A helical minibinder against a DUF4176 domain-containing protein

The starting design is a three-helix minibinder of 63 residues, lying across helices, loops and a strand of its target, a DUF4176 domain-containing protein from Erysipelotrichales. The structures, and every verdict on whether a change helps, harms or preserves binding, are computed rather than measured.

Target: MKKEALRNILPIGSVVTLQKGRKKLMIIGRIQEDQYTNTLYEYAAVLYPEGVLNASELYMFQGEDIDRIYHVGLQEEEEFAFRSFMEQKLQDMNLLE

Starting design: MESRAARIRRELGLAGLSKEERLEKAREDAQDLIELQRKKGSAEQVRQVEEQFQRYAEEVLAE

Co-folded model of the target and the binder:
Amino acid sequence: MKKEALRNILPIGSVVTLQKGRKKLMIIGRIQEDQYTNTLYEYAAVLYPEGVLNASELYMFQGEDIDRIYHVGLQEEEEFAFRSFMEQKLQDMNLLE
Amino acid sequence: MESRAARIRRELGLAGLSKEERLEKAREDAQDLIELQRKKGSAEQVRQVEEQFQRYAEEVLAE
Repeated sequence: MKKEALRNILPIGSVVTLQKGRKKLMIIGRIQEDQYTNTLYEYAAVLYPEGVLNASELYMFQGEDIDRIYHVGLQEEEEFAFRSFMEQKLQDMNLLE
Repeated sequence: MESRAARIRRELGLAGLSKEERLEKAREDAQDLIELQRKKGSAEQVRQVEEQFQRYAEEVLAE
């Protein structure tokens, strides 16, 4: 995963649209592996405002796929701590460039 | 008494981070996220990120 992608990673709860679509998505997961392709995705999301309609239906994408950001999720002590954790864990696993 | 944030950092293995290290990281993250909002978001989102960072910084300095 590139350092640039981690530096500006959106918090969960952020609402975006993708370049190839018009439907809003809400980010509910970050740094998720697609179990079928073993591809590491920066984001996993559900439909906005519907939420989870099917427990197995997640939209996975990279930060570069985002077209617009309509909402940035909550950032406070826990989010800032979790960002430090994500960076450290990715470095420990040799997944940051 | 250990704060909620300090407990979370300890549980995540981050107890060794100083106030200065936490503030520097958060400042860099906020600046990067603000730059992204200017490109793909809005002025409202820029202000929101700025306010969230400022509130966090005040809390860290008050520890």

The binder's first helix and the loop after it follow the target helix that begins with acidic E77 and E78 and continues through F80, F82 and F85. The second helix runs from target F80 past R7 and N8 to the strand, where binder K40 hydrogen-bonds to the backbone of target I66 and I69. The third returns over target V72 and Q75.

The first candidate is L36→S + Y56→M. Binder L36, in the second helix, rests against target N8 and I69, while Y56, in the third, covers target E77 and F80. Predicted binding is much weaker, and the binder has no reliable placement. Lost nonpolar and aromatic surface is a plausible cause, though either substitution could be responsible.

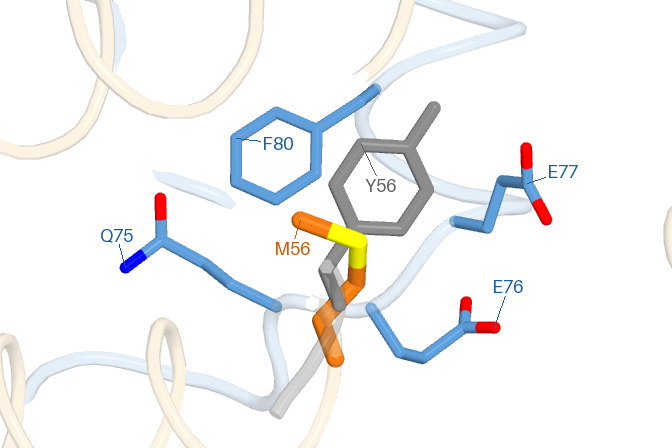
Y56→M, with the old side chain in gray, the new one in orange, and target Q75, E76, E77 and F80 in blue. These views use one predicted model apiece and draw its polar contacts as dashes; only those that persist from model to model count as bonds in the text.

Next comes R4→Y + F53→Y. In the first helix, R4 forms a salt bridge with target E78; F53, in the third, makes no lasting target contact. The predicted effect is negative, and the docking becomes uncertain. Tyrosine cannot replace arginine's charge, and the added hydroxyl at position 53 might also disturb the binder's own packing.

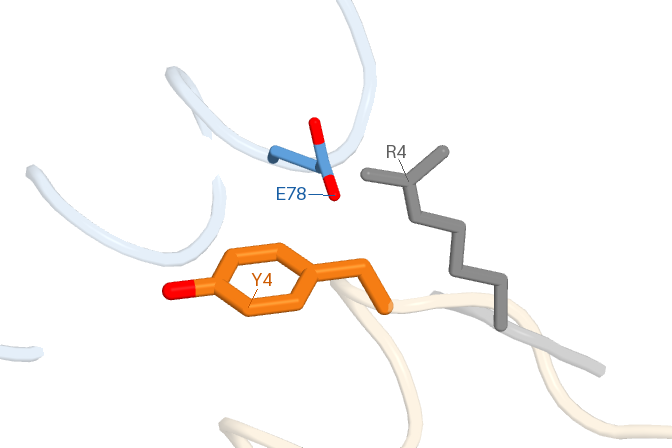
R4→Y near target E78, with the variant laid onto the earlier design's pose.

Q37→W replaces a second-helix glutamine lying against target I69 and V72. The modelled interaction gets far weaker, with no dependable arrangement of the chains. Those neighbors are hydrophobic, but an indole is probably too bulky for the space beside them.

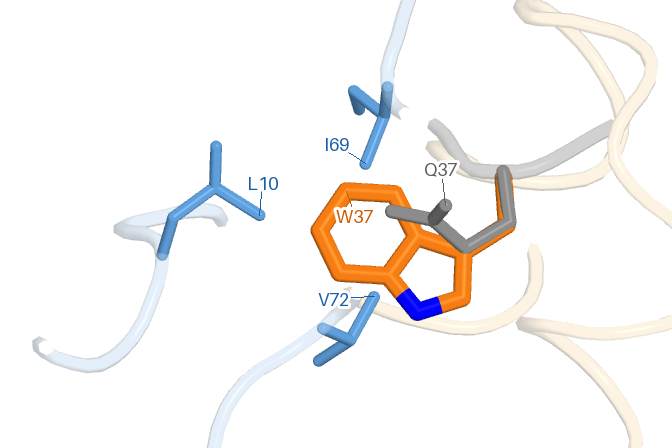
Q37→W beside target L10, I69 and V72.

A5→M lengthens a first-helix side chain that touches target E77. Predicted binding is reduced. Methionine offers a carboxylate little, which may matter, but the complex is too uncertain to show a cause.

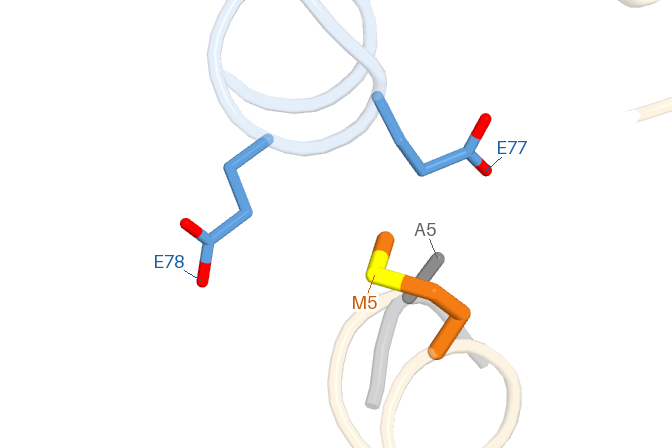
A5→M beside target E77 and E78.

With A26→I, the change falls where the second helix meets the ring of target F80. The predicted effect is strongly negative, and no clear binding mode emerges. Alanine likely allows a close approach that branched isoleucine obstructs.

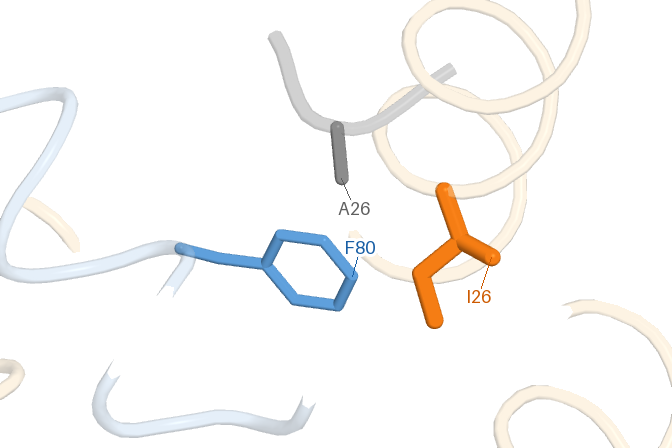
A26→I next to target F80.

D32→E + L36→S alters successive turns of the second helix, where D32 contacts target R7 and N8, and L36 contacts target N8 and I69. Predicted binding is weaker, and the binder's position is unresolved. Both candidates carrying S36 lose ground, which suggests the leucine matters, although neither tests it alone.

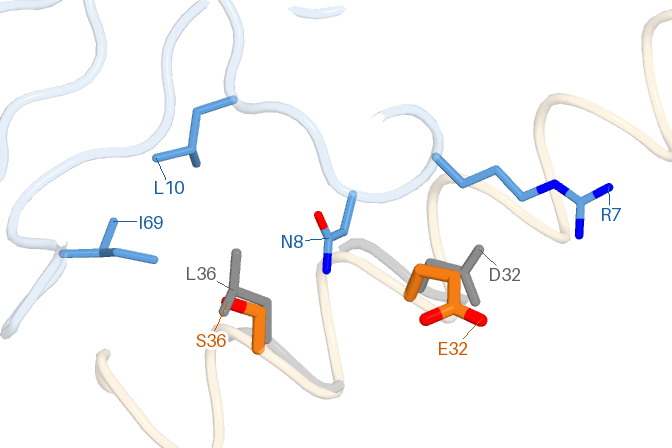
D32→E + L36→S with target R7, N8, L10 and I69.

A5→Q puts a polar amide in place of the alanine beside target E77. The modelled interaction gets weaker. Glutamine could in principle donate a hydrogen bond to glutamate, but there is no trustworthy geometry to explain the result.

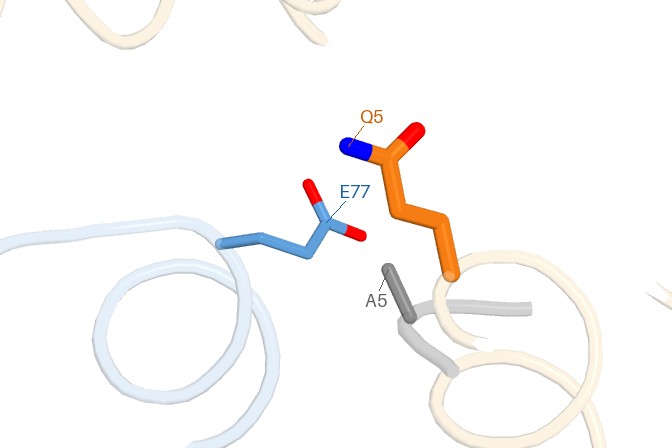
A5→Q next to target E77.

In R4→K + L36→I, the residues replaced are the arginine paired with target E78 and the leucine on target N8 and I69. Predicted binding is greatly reduced, leaving the docking in doubt. Charge and hydrophobicity are preserved, so shape may be the issue: lysine lacks arginine's broad guanidinium group, and isoleucine branches closer to the backbone than leucine.

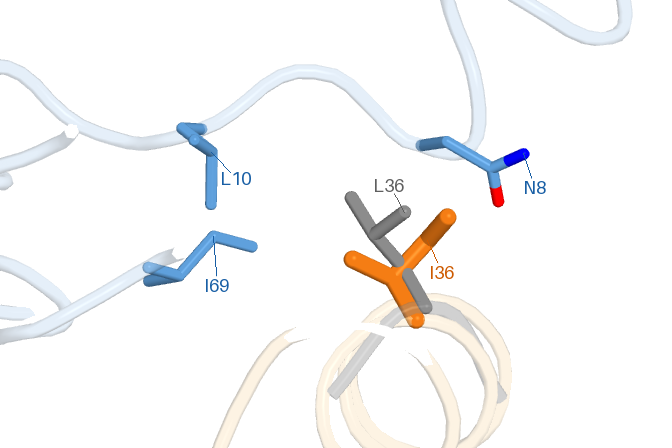
L36→I among target N8, L10 and I69.

L14→Y + Y56→W enlarges both the loop leucine that lies on target S84 and F85 and the tyrosine over target E77 and F80. The modelled interaction gets much weaker and has no well-defined orientation. Crowding at either site could account for this. The starting sequence is still the working design.

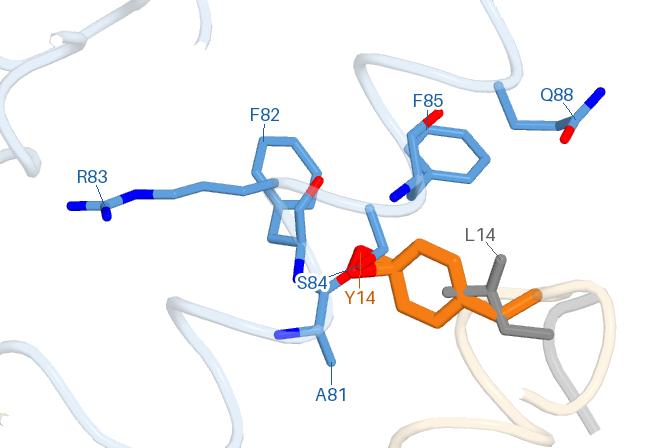
L14→Y with target residues including A81, S84, F85 and Q88.

A5→G + D32→Y removes the methyl group touching target E77 and replaces the aspartate beside target R7 and N8. Predicted binding is improved, and both substitutions enter the working design. The G5 backbone hydrogen-bonds to target E77, and Y32 lies against target R7 and N8. Binder R4 and R9 gain salt bridges to target E76 and E77 respectively, while L12 reaches target A81. Glycine may let the first helix settle closer, and tyrosine may offer a broader contact surface, but their contributions cannot be separated.

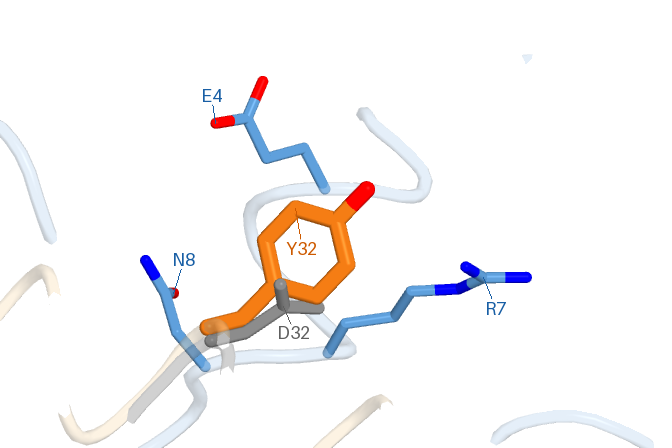
D32→Y near target E4, R7 and N8.

G5→R + Q37→A exchanges the glycine bonded to target E77 and shortens the glutamine on target I69 and V72. Predicted binding is essentially unchanged, so the working design keeps G5 and Q37. R5 forms a salt bridge with target E77, whereas A37 only grazes target I69. Binder L33 picks up target L10 and Q45 picks up target I69, but R4 loses target E76, and L14 trades target F85 for A81. Gains and losses plausibly cancel. A long side chain can evidently fit at position 5, at least in this combination.

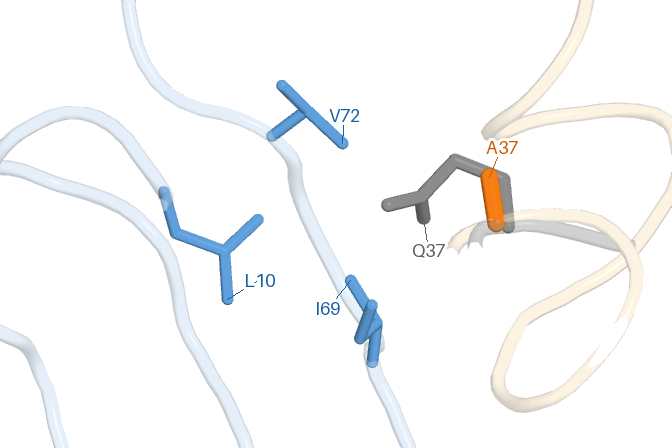
Q37→A beside target L10, I69 and V72.

L14→M changes only the loop leucine on target S84 and F85. The predicted effect is negative. Methionine keeps both neighbors and extends to target Q88, so the contacts alone do not explain the loss. Its more flexible chain may fit less snugly than leucine's branched end.

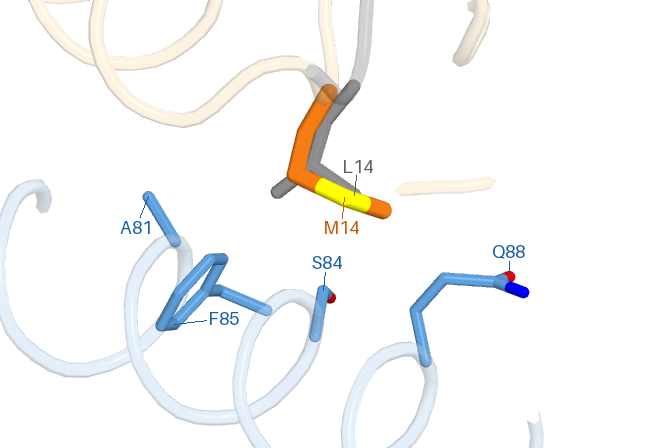
L14→M with target A81, S84, F85 and Q88.

A15→P + A57→V involves alanines without persistent target contacts, one in the loop and one in the third helix. The modelled interaction gets stronger, and both are carried forward. P15 just brushes target Q88, and V57 still has no steady partner on the target. Binder I8 gains target E77, and L14 gains target A81 and Q88. Target E77 loses its bonds to binder G5 and R9, but also its closeness to the like charge of binder E59. The benefit may be indirect, with proline stiffening the loop or valine adjusting the helical bundle.

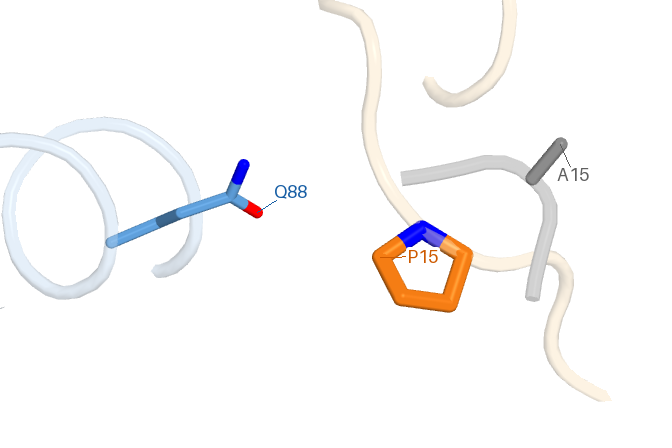
A15→P near target Q88.

I8→V trims a carbon from the first-helix residue lying against target E77 and E78. Predicted binding is stronger, and V8 joins the working design. Valine touches the same glutamates, while binder L14 lets go of target Q88. These contacts offer no clear explanation, though a smaller side chain may sit more comfortably against the target helix.

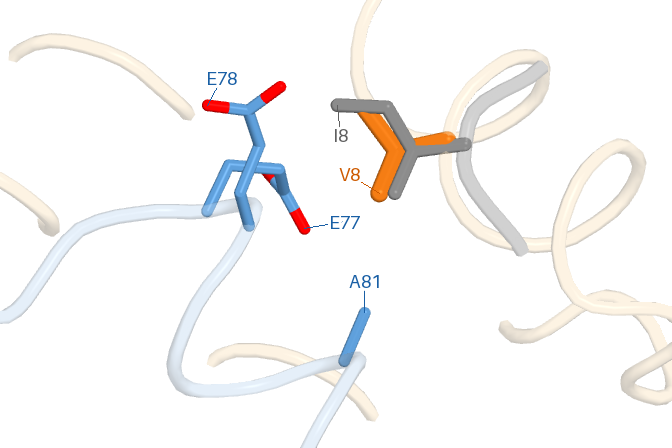
I8→V beside target E77, E78 and A81.

L14→M now returns in a binder carrying V8, P15 and V57, where the leucine touches target A81, S84 and F85. Predicted binding is sharply reduced. Methionine again reaches target Q88 but gives up A81. Binder V8 and R9 now meet target A81 while L12 leaves it, and K25 gains a salt bridge to target E87. Meanwhile R4 loses target E76, and V8 loses target E77. The substitution seems to shift how the whole first helix sits.

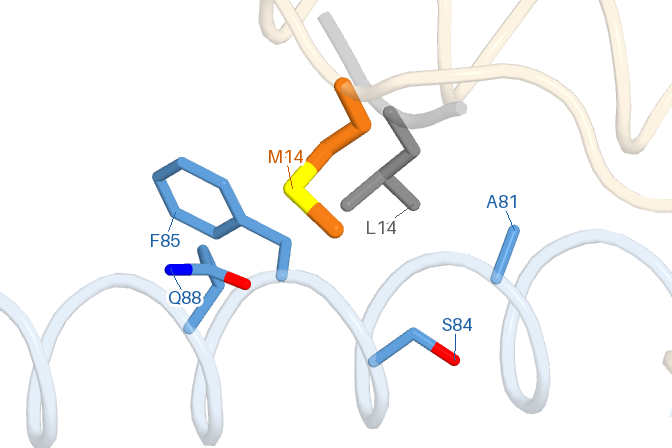
L14→M shown against target A81, S84, F85 and Q88.

R9→M + L14→R replaces a first-helix arginine that only skims target A81 and S84, together with the leucine on target A81, S84 and F85. The predicted effect is strongly negative, with no reliable placement of the binder. A charge on that largely nonpolar patch is a likely cause, although M9 may contribute.

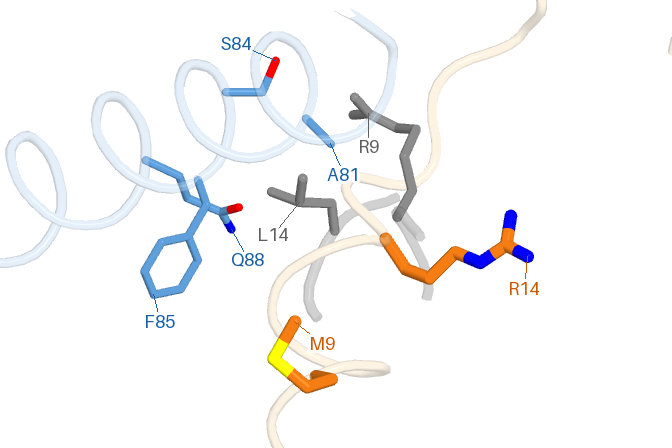
R9→M + L14→R with target A81, S84, F85 and Q88.

The best design overall carries A5→G + I8→V + A15→P + D32→Y + A57→V. Its predicted binding is far stronger than that of the starting design, and its interface is modelled with confidence.

Final design: MESRGARVRRELGLPGLSKEERLEKAREDAQYLIELQRKKGSAEQVRQVEEQFQRYVEEVLAE

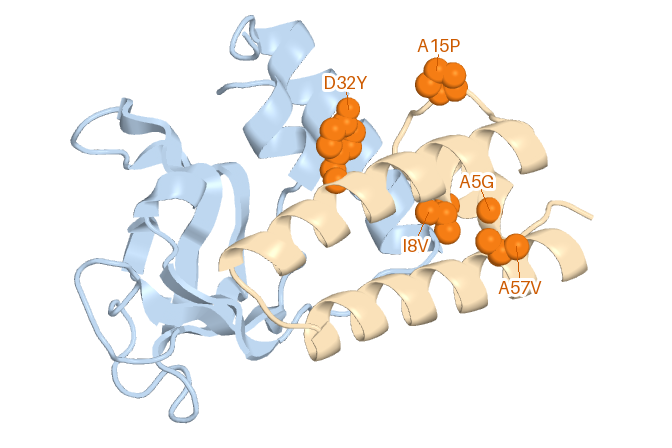
The final complex, with the target in pale blue, the binder in pale orange and side chains that differ from the start as orange spheres.

The predictions favor a binder that meets this target's acidic patch with positive charge and its nonpolar surfaces with closely sized side chains. Binder R4 pairs with target E76 and E78, and R22 with target E77, while D29 answers the opposite charge of target R83. Binder L12 and L14 cover the surface around target A81 and F85, and A26 and Y56 flank target F80. Along the strand and the following loop, binder L36, Q37 and V49 cover target I69 and V72, while K40, Q45, Q48 and Q52 hydrogen-bond to the target backbone.

Single substitutions in the binder favor valine over isoleucine at 8, leucine over methionine at 14, alanine over isoleucine at 26 and glutamine over tryptophan at 37. G5 with Y32, and P15 with V57, are supported only as pairs, and the case for retaining R4, L36 and Y56 also rests on combined changes. The predictions argue against extra bulk facing target F80 or I69, against methionine or glutamine at binder position 5, and against giving up the loop leucine for a longer side chain, even one that reaches a new neighbor.